# Designing a minibinder for deoxyribose-phosphate aldolase

Target, a bacterial deoxyribose-phosphate aldolase: MCGRFPWRNSSIDVKVYETVQAIKDGAQEIDMVINIGKAMQKDWAYLKEEIKALADACHERGASLKVIFETDYITEEASIVKLCQICTEVEADYVKTSTGFGFVKGDDGRFSYEGATDQVLKLMKASVGPNVKIKASGGIRSLKRLLEVKEIGCHRAGATATIDMLEEAMAQLAD

Starting minibinder: MPESKSFTFNFPGPKKNGKPEEDFEVTLRFVHPDGRPLTEEELEKARQYAEEFAELVRKELAAKQ

Structure prediction before any mutation:
């Protein structure tokens, strides 16, 4: 069972408390979103403390930690590299590009969300140590794209589909 | 009735230097955009899609080996 923190700006103590509670409730993997404000300030000491605290809380209790960078906000390559290095140092289990939640209505009135790009995924693959795995999330809407992210070296991939479009999606699978 | 449904599939990774690499894991999640609960019919359609998608992935990975 996966546990998840929706609040990216919560204090470290709040995130630890929620992590422990989710594990008590049966979660085996914990998703955390980094503190985006601290990341934009390049406060790497804070981010290392935050991620380490959650990694330690997870590992003490037999759970794994997945750290979500929110790469739609954290776009500087140097910052992504630094986050990957931090996650490697503190032994996080996974790094992930985005939360992968739902579709958002774009400027053209269509539902969409931004996902992992080849550039970001390749950068993350080059930047993590050998024991940190990568989950590609968002923008994976076809078998071709799924195989592309696998070839980059991602270990997990997630895709969200809407029920309203399921019959069309099934027809596209046959192609 | 749940507001979302996820299906997780594991596909064998290629061997490297004679050692098995970790599986490639795929999770498909189905929702309504407005968050309303899924019906039983919708859950069954989602299951069918997920199983067909997983079978296509298996076939494609087998063809590359």

Every structure here is a computed model, and every binding outcome is a prediction drawn from it rather than a measurement.

## E42L and Y49W

The E42L/Y49W variant is predicted to bind about as well as the starting design, which remains the template, our best design so far. Both positions lie in the binder's helix. Leu42 keeps the glutamate's contact with target Ile163 and adds Glu167. Trp49, like the tyrosine, rests against target Leu166, Ala169 and Met170, but loses Leu173. Binder Lys45 also loses its salt bridge to target Glu167, so gains and losses may cancel.

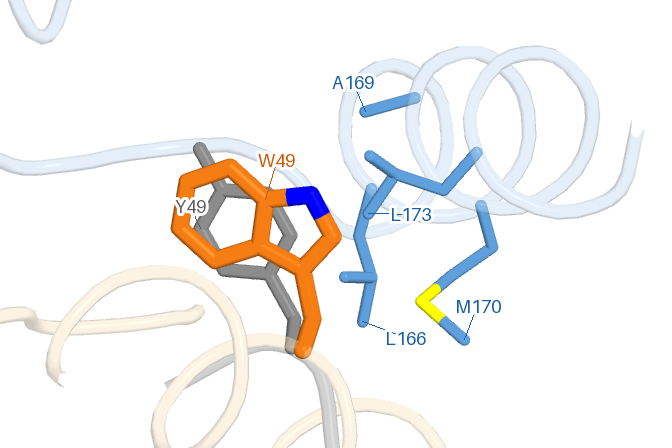
Y49W, with the old side chain in gray, the new one in orange, and target Leu166, Ala169, Met170 and Leu173 in blue. The close-ups each come from a single predicted structure, whose polar contacts are dashed; only those that persist from model to model count as bonds in the text.

## F24V and E60D

With F24V and E60D, predicted binding gets far worse. In the template, Phe24 of the binder's second strand lies against target Leu146, Lys150 and the stretch from Cys154 to Ala157, while helix residue Glu60 touches target Leu147. The variant has no reliable docked structure. Valine probably cannot fill the ring's place, although the shorter Asp60 may also contribute.

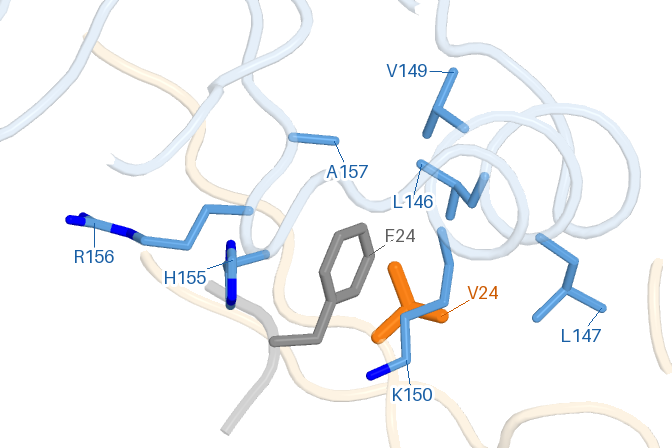
F24V beside target Leu146, Lys150, His155 and Arg156.

## R29T and H32Q

The R29T/H32Q variant keeps roughly the template's predicted affinity and is not adopted. Thr29 trades the arginine's contact with target Phe101 for Thr160, preserving the backbone hydrogen bonds to Ala159 and Ala161. In the following loop, Gln32 only grazes target Thr162, whereas histidine met Ile163. At position 29, the backbone seems to matter more than the side chain.

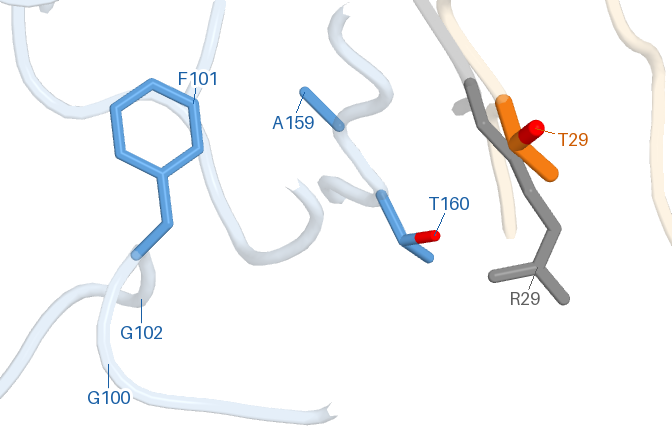
R29T near target Phe101, Ala159 and Thr160.

## E25Q and V57L

With E25Q and V57L, computed affinity is higher, and this variant becomes the template. Gln25 retains the strand's backbone hydrogen bonds to target His155 and Ala157, and replaces a salt bridge to Arg156 with a hydrogen bond. On the helix, Leu57 extends the valine's contact with target Leu143 to Leu147. Fuller hydrophobic packing could explain the gain, but neither mutation is tested alone.

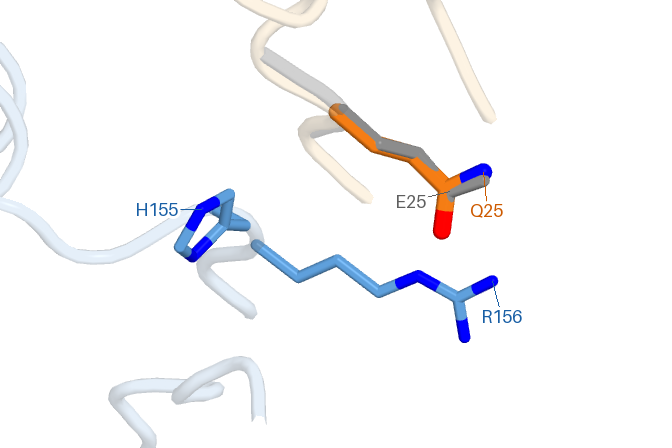
E25Q beside target His155 and Arg156.

## K45Y and E60M

The binder bearing K45Y and E60M underperforms the template in the prediction. Tyr45 lies against target Leu166 and Glu167, giving up the lysine's salt bridge to the latter. Met60 adds target Leu143 to its contact with Leu147, while binder Gln48 leaves target Met170. The added packing brings no net benefit, and the contacts do not say which mutation is responsible.

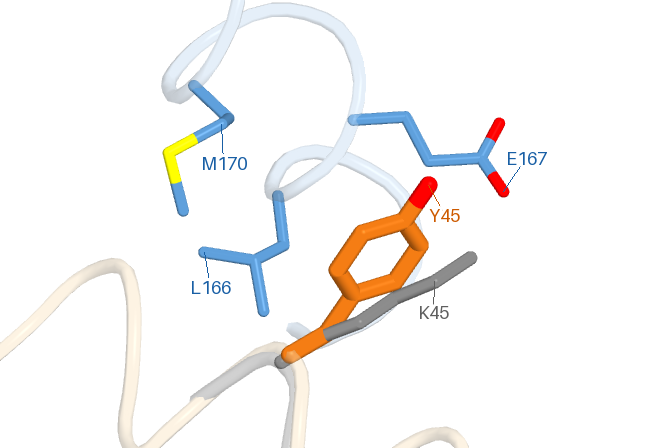
K45Y near target Leu166, Glu167 and Met170.

## V26F and L57V

V26F with L57V probably makes little difference to predicted binding, so the template stays. In the strand, Phe26 reaches beyond the valine's partner, target Leu146, to Ile140 and Ala157 through Ala159. Val57 keeps target Leu143 but exchanges Leu147 for Leu146. The larger strand residue may compensate for the smaller helix residue.

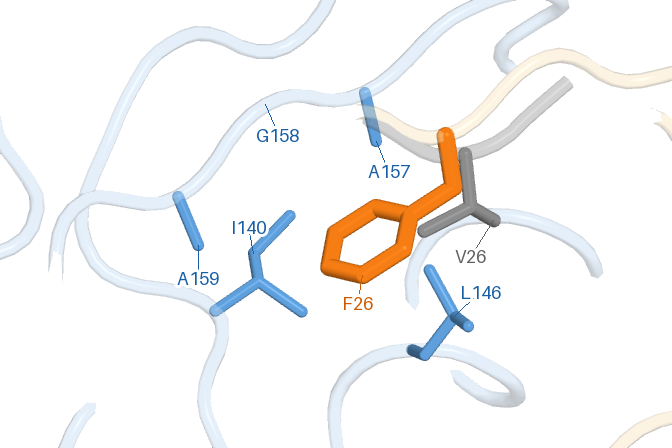
V26F among target Ile140, Leu146, Ala157, Gly158 and Ala159.

## E22L and L57E

Set against the template, the E22L/L57E variant is predicted to bind far more weakly, and no convincing complex emerges. Leucine cannot form the salt bridge that binder loop residue Glu22 makes with target Lys133. Glu57 puts a charge where leucine met target Leu143 and Leu147. Either could be costly, since one removes a charge pair and the other risks burying an unpaired charge.

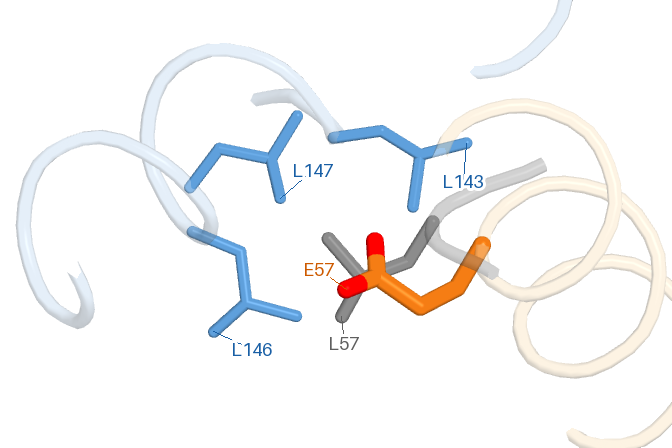
L57E beside target Leu143, Leu146 and Leu147.

## T27W and E42M

For T27W and E42M, modeled binding gets far worse, with no dependable placement of the binder. In the template, Thr27 makes backbone hydrogen bonds to target Ala157 and Ala159, and Glu42 touches target Ile163. A bulky tryptophan might disturb the strand pairing, though the methionine's effect cannot be separated.

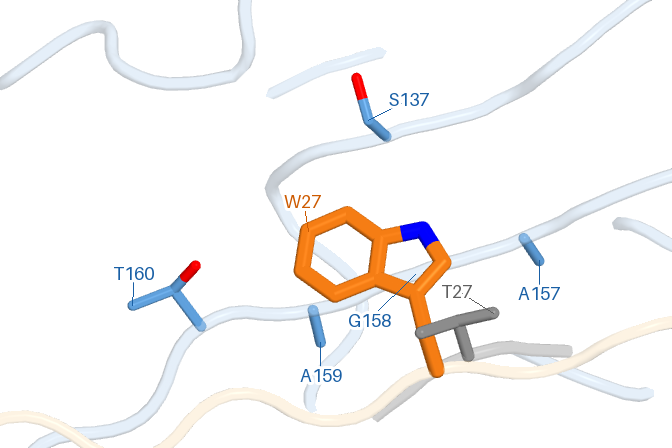
T27W near target Ser137 and Ala157 through Thr160.

## F24S and L56K

The F24S/L56K variant loses much of its predicted affinity, and its position on the target is uncertain. Serine removes the ring that rested against target Lys150 and Cys154 through Ala157. Lysine introduces a charge where helix residue Leu56 met target Leu173. Both mutations plausibly sacrifice hydrophobic contact.

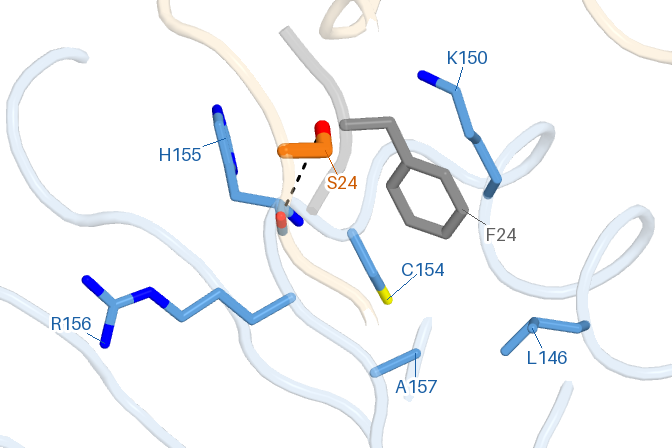
F24S beside target Leu146, Lys150 and Cys154 through Ala157.

## E22S and E42L

With E22S and E42L, expected affinity is lower than the template's. Ser22 loses the salt bridge to target Lys133 and finds no lasting partner. Leu42 only brushes target Ile163, which also loses contact with binder Val31, His32 and Leu38. Since E42L was tolerated alongside Y49W, the missing salt bridge is a reasonable suspect.

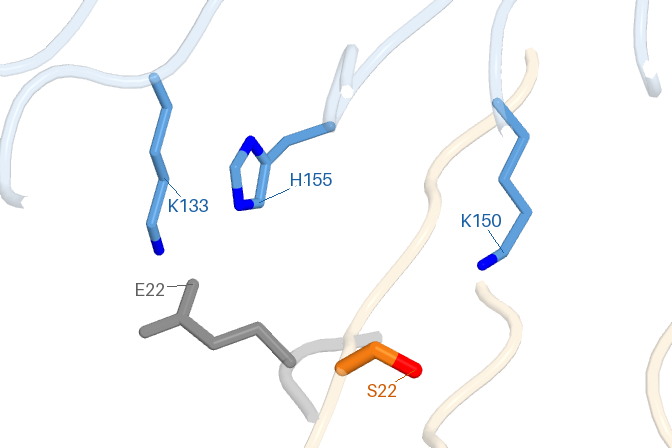
E22S near target Lys133, Lys150 and His155.

## T27V and L38W

The binder bearing T27V and L38W falls far below the template in predicted binding and yields no trustworthy pose. Valine resembles Thr27, whose backbone pairs with target Ala157 and Ala159, but lacks its hydroxyl. Tryptophan greatly enlarges loop residue Leu38, which touched target Ile163. Crowding or loss of the hydroxyl could be responsible.

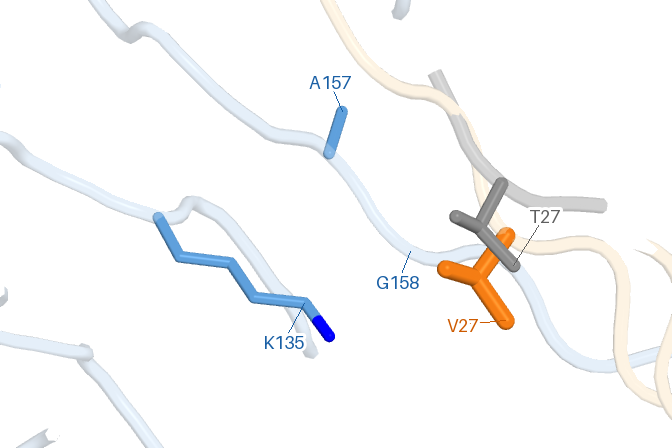
T27V near target Lys135, Ala157 and Gly158.

## F24N and Q25Y

F24N with Q25Y is predicted to impair binding severely, leaving the binding mode unresolved. Asn24 puts a small polar group in place of the ring beside target Lys150, and Tyr25 removes the amide that hydrogen-bonded to target Arg156. Valine, serine and asparagine at position 24 all accompany large losses, which suggests the ring matters, although each comes with another mutation.

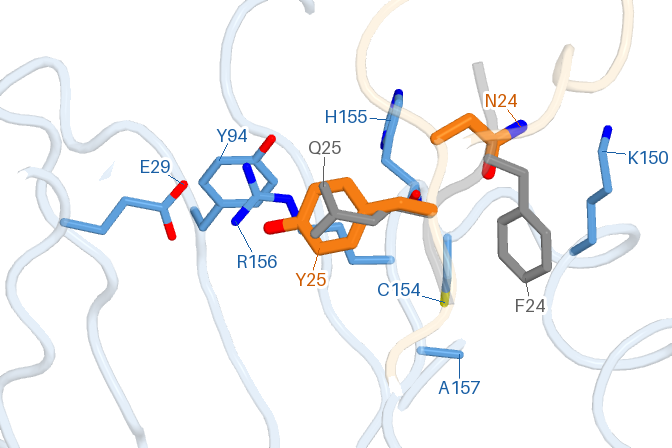
F24N and Q25Y, laid onto the earlier design's pose, near target Lys150, His155, Arg156 and Ala157.

## H32D and L57F

The H32D/L57F variant and the template are predicted to bind about equally, so the template is retained. Asp32 makes only glancing contact with target Ile163, where histidine sat more firmly. Phe57 keeps target Leu143 and Leu147 and adds Leu146. Position 57 appears to accept hydrophobic residues of several sizes.

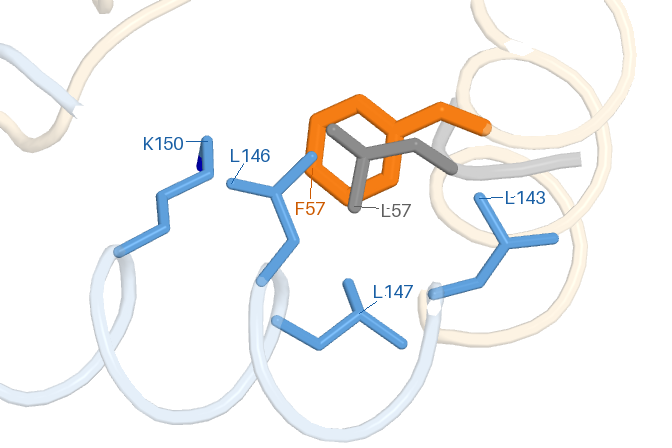
L57F among target Leu143, Leu146, Leu147 and Lys150.

## F7R and K45L

With F7R and K45L, predicted binding gets far better, and this variant becomes the template. Position 7, in the binder's first strand, has no persistent target contact before or after. Leu45 gives up the salt bridge to target Glu167 and settles against Ile163, as does binder Tyr49, while binder Phe30 leaves it. Leucine may seat the helix better than lysine or the tyrosine tried earlier, but an indirect contribution from Arg7 remains possible.

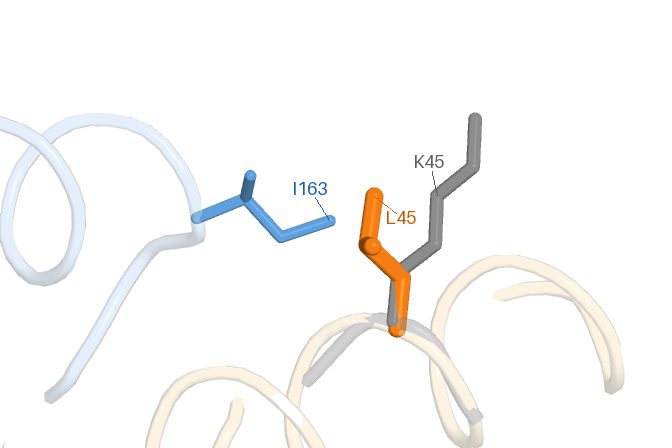
K45L beside target Ile163, with the old binder laid onto the new pose.

## V26W and V31M

The V26W/V31M variant loses a great deal of predicted affinity. Trp26 keeps target Leu146, adds Ala157 and hydrogen-bonds to the backbone of Ile140. Loop residue Met31 preserves the valine's contacts with target Thr160 and Ala161. However, binder Leu45 and Tyr49 lose target Ile163, and Tyr49 loses a hydrogen bond to Glu167. Phenylalanine was tolerated at position 26 in an earlier template, but these larger side chains may unseat the helix.

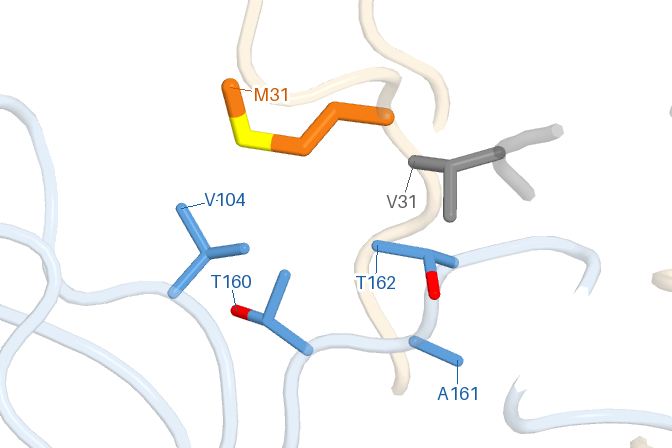
V31M near target Val104, Thr160, Ala161 and Thr162.

## P20L and E42D

With P20L and E42D, computed affinity is far lower than the template's. Loop position 20 has no stable target contact with either residue, and Asp42 still touches target Ile163. Farther along the helix, binder Phe53 exchanges target Met170 for Leu146, and binder Leu57 exchanges target Leu173 for Leu143 and Leu147. The helix seems to sit differently, though the local contacts do not explain why.

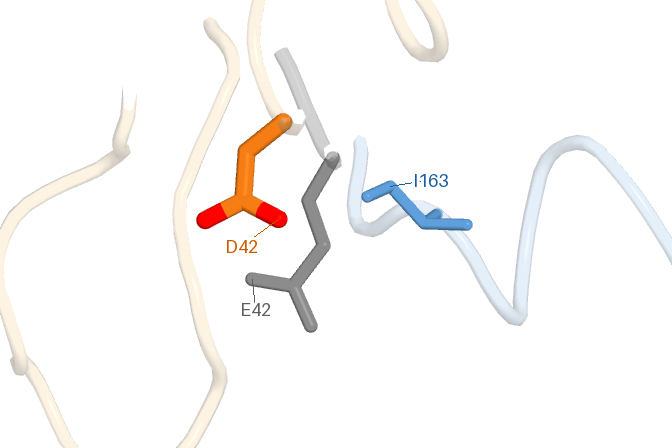
E42D beside target Ile163.

## K16R and E42D

The binder bearing K16R and E42D falls far short of the template in the prediction. Arg16 brings a positive charge near target Lys125, where the original loop lysine made no regular contact. Asp42 keeps target Ile163, but binder Phe53 and Leu57 again lose target Met170 and Leu173, respectively. The repeated pattern implicates E42D, perhaps because aspartate favors helices less than glutamate does.

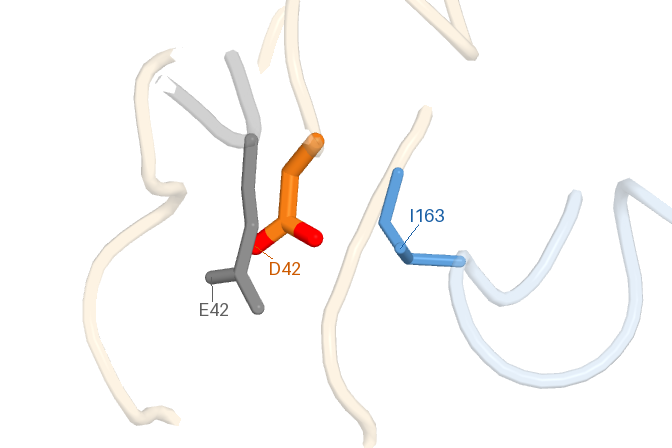
The E42D mutation next to target Ile163.

## L28F and F53M

L28F with F53M is predicted to weaken binding greatly, and the template stands. Strand residue 28 moves from target Ala161 to Leu146 and Ala159. Phe53 spanned target Leu143, Leu166, Ala169, Met170 and Leu173, whereas methionine keeps only Leu143. The binder shifts, and its Leu45 loses target Ile163. Crowding at the strand, loss of the helix's ring, or both may be responsible.

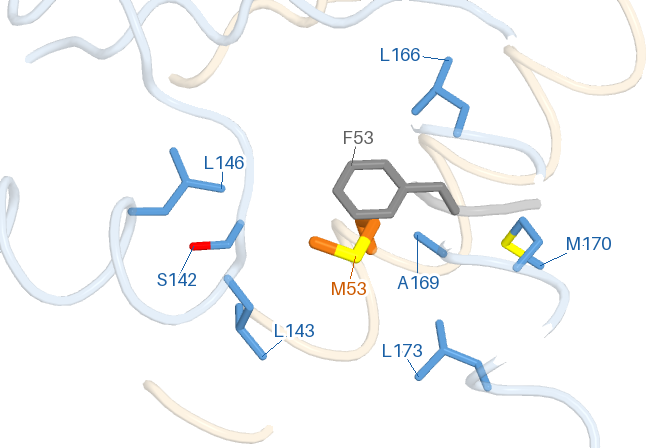
F53M among target Leu143, Leu166, Ala169, Met170 and Leu173.

## The resulting design

The best design carries F7R, E25Q, K45L and V57L. It has a confidently modeled interface and is predicted to bind far better than the start.

Final minibinder: MPESKSRTFNFPGPKKNGKPEEDFQVTLRFVHPDGRPLTEEELELARQYAEEFAELLRKELAAKQ

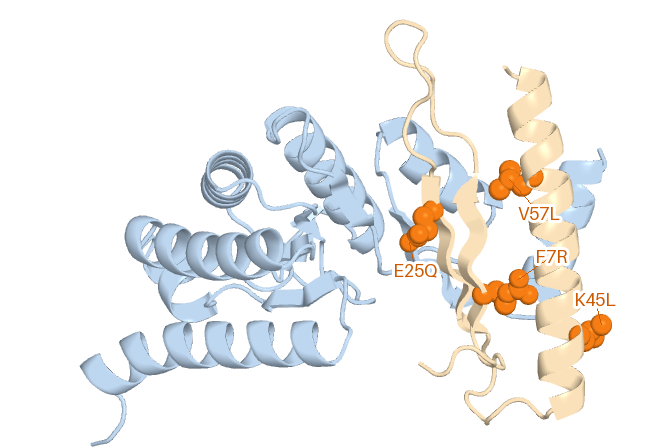
The final complex, with the target in pale blue, the binder in pale orange and the mutated side chains as orange spheres.

## What this target wants from a binder

The predictions favor a strand whose residues 25, 27, 29 and 31 make backbone hydrogen bonds along target His155 to Ala161. Around this pairing, they favor the binder's aromatic Phe24, an acidic residue at 22 for target Lys133, and retention of Thr27. Glutamine suits position 25, while positions 29 and 32 appear permissive.

On the binder's helix, the models favor leucine at 45 against target Ile163, aromatic residues at 49 and 53 over target Leu166 and Met170, and hydrophobic residues at 56 and 57 near target Leu173. They disfavor small or polar residues at 24, charges at 56 or 57, aspartate at 42, and tryptophan at 26, 27 or 38. Because mutations come in pairs, each preference is an inference, with the most consistent support for keeping Phe24 and avoiding Asp42.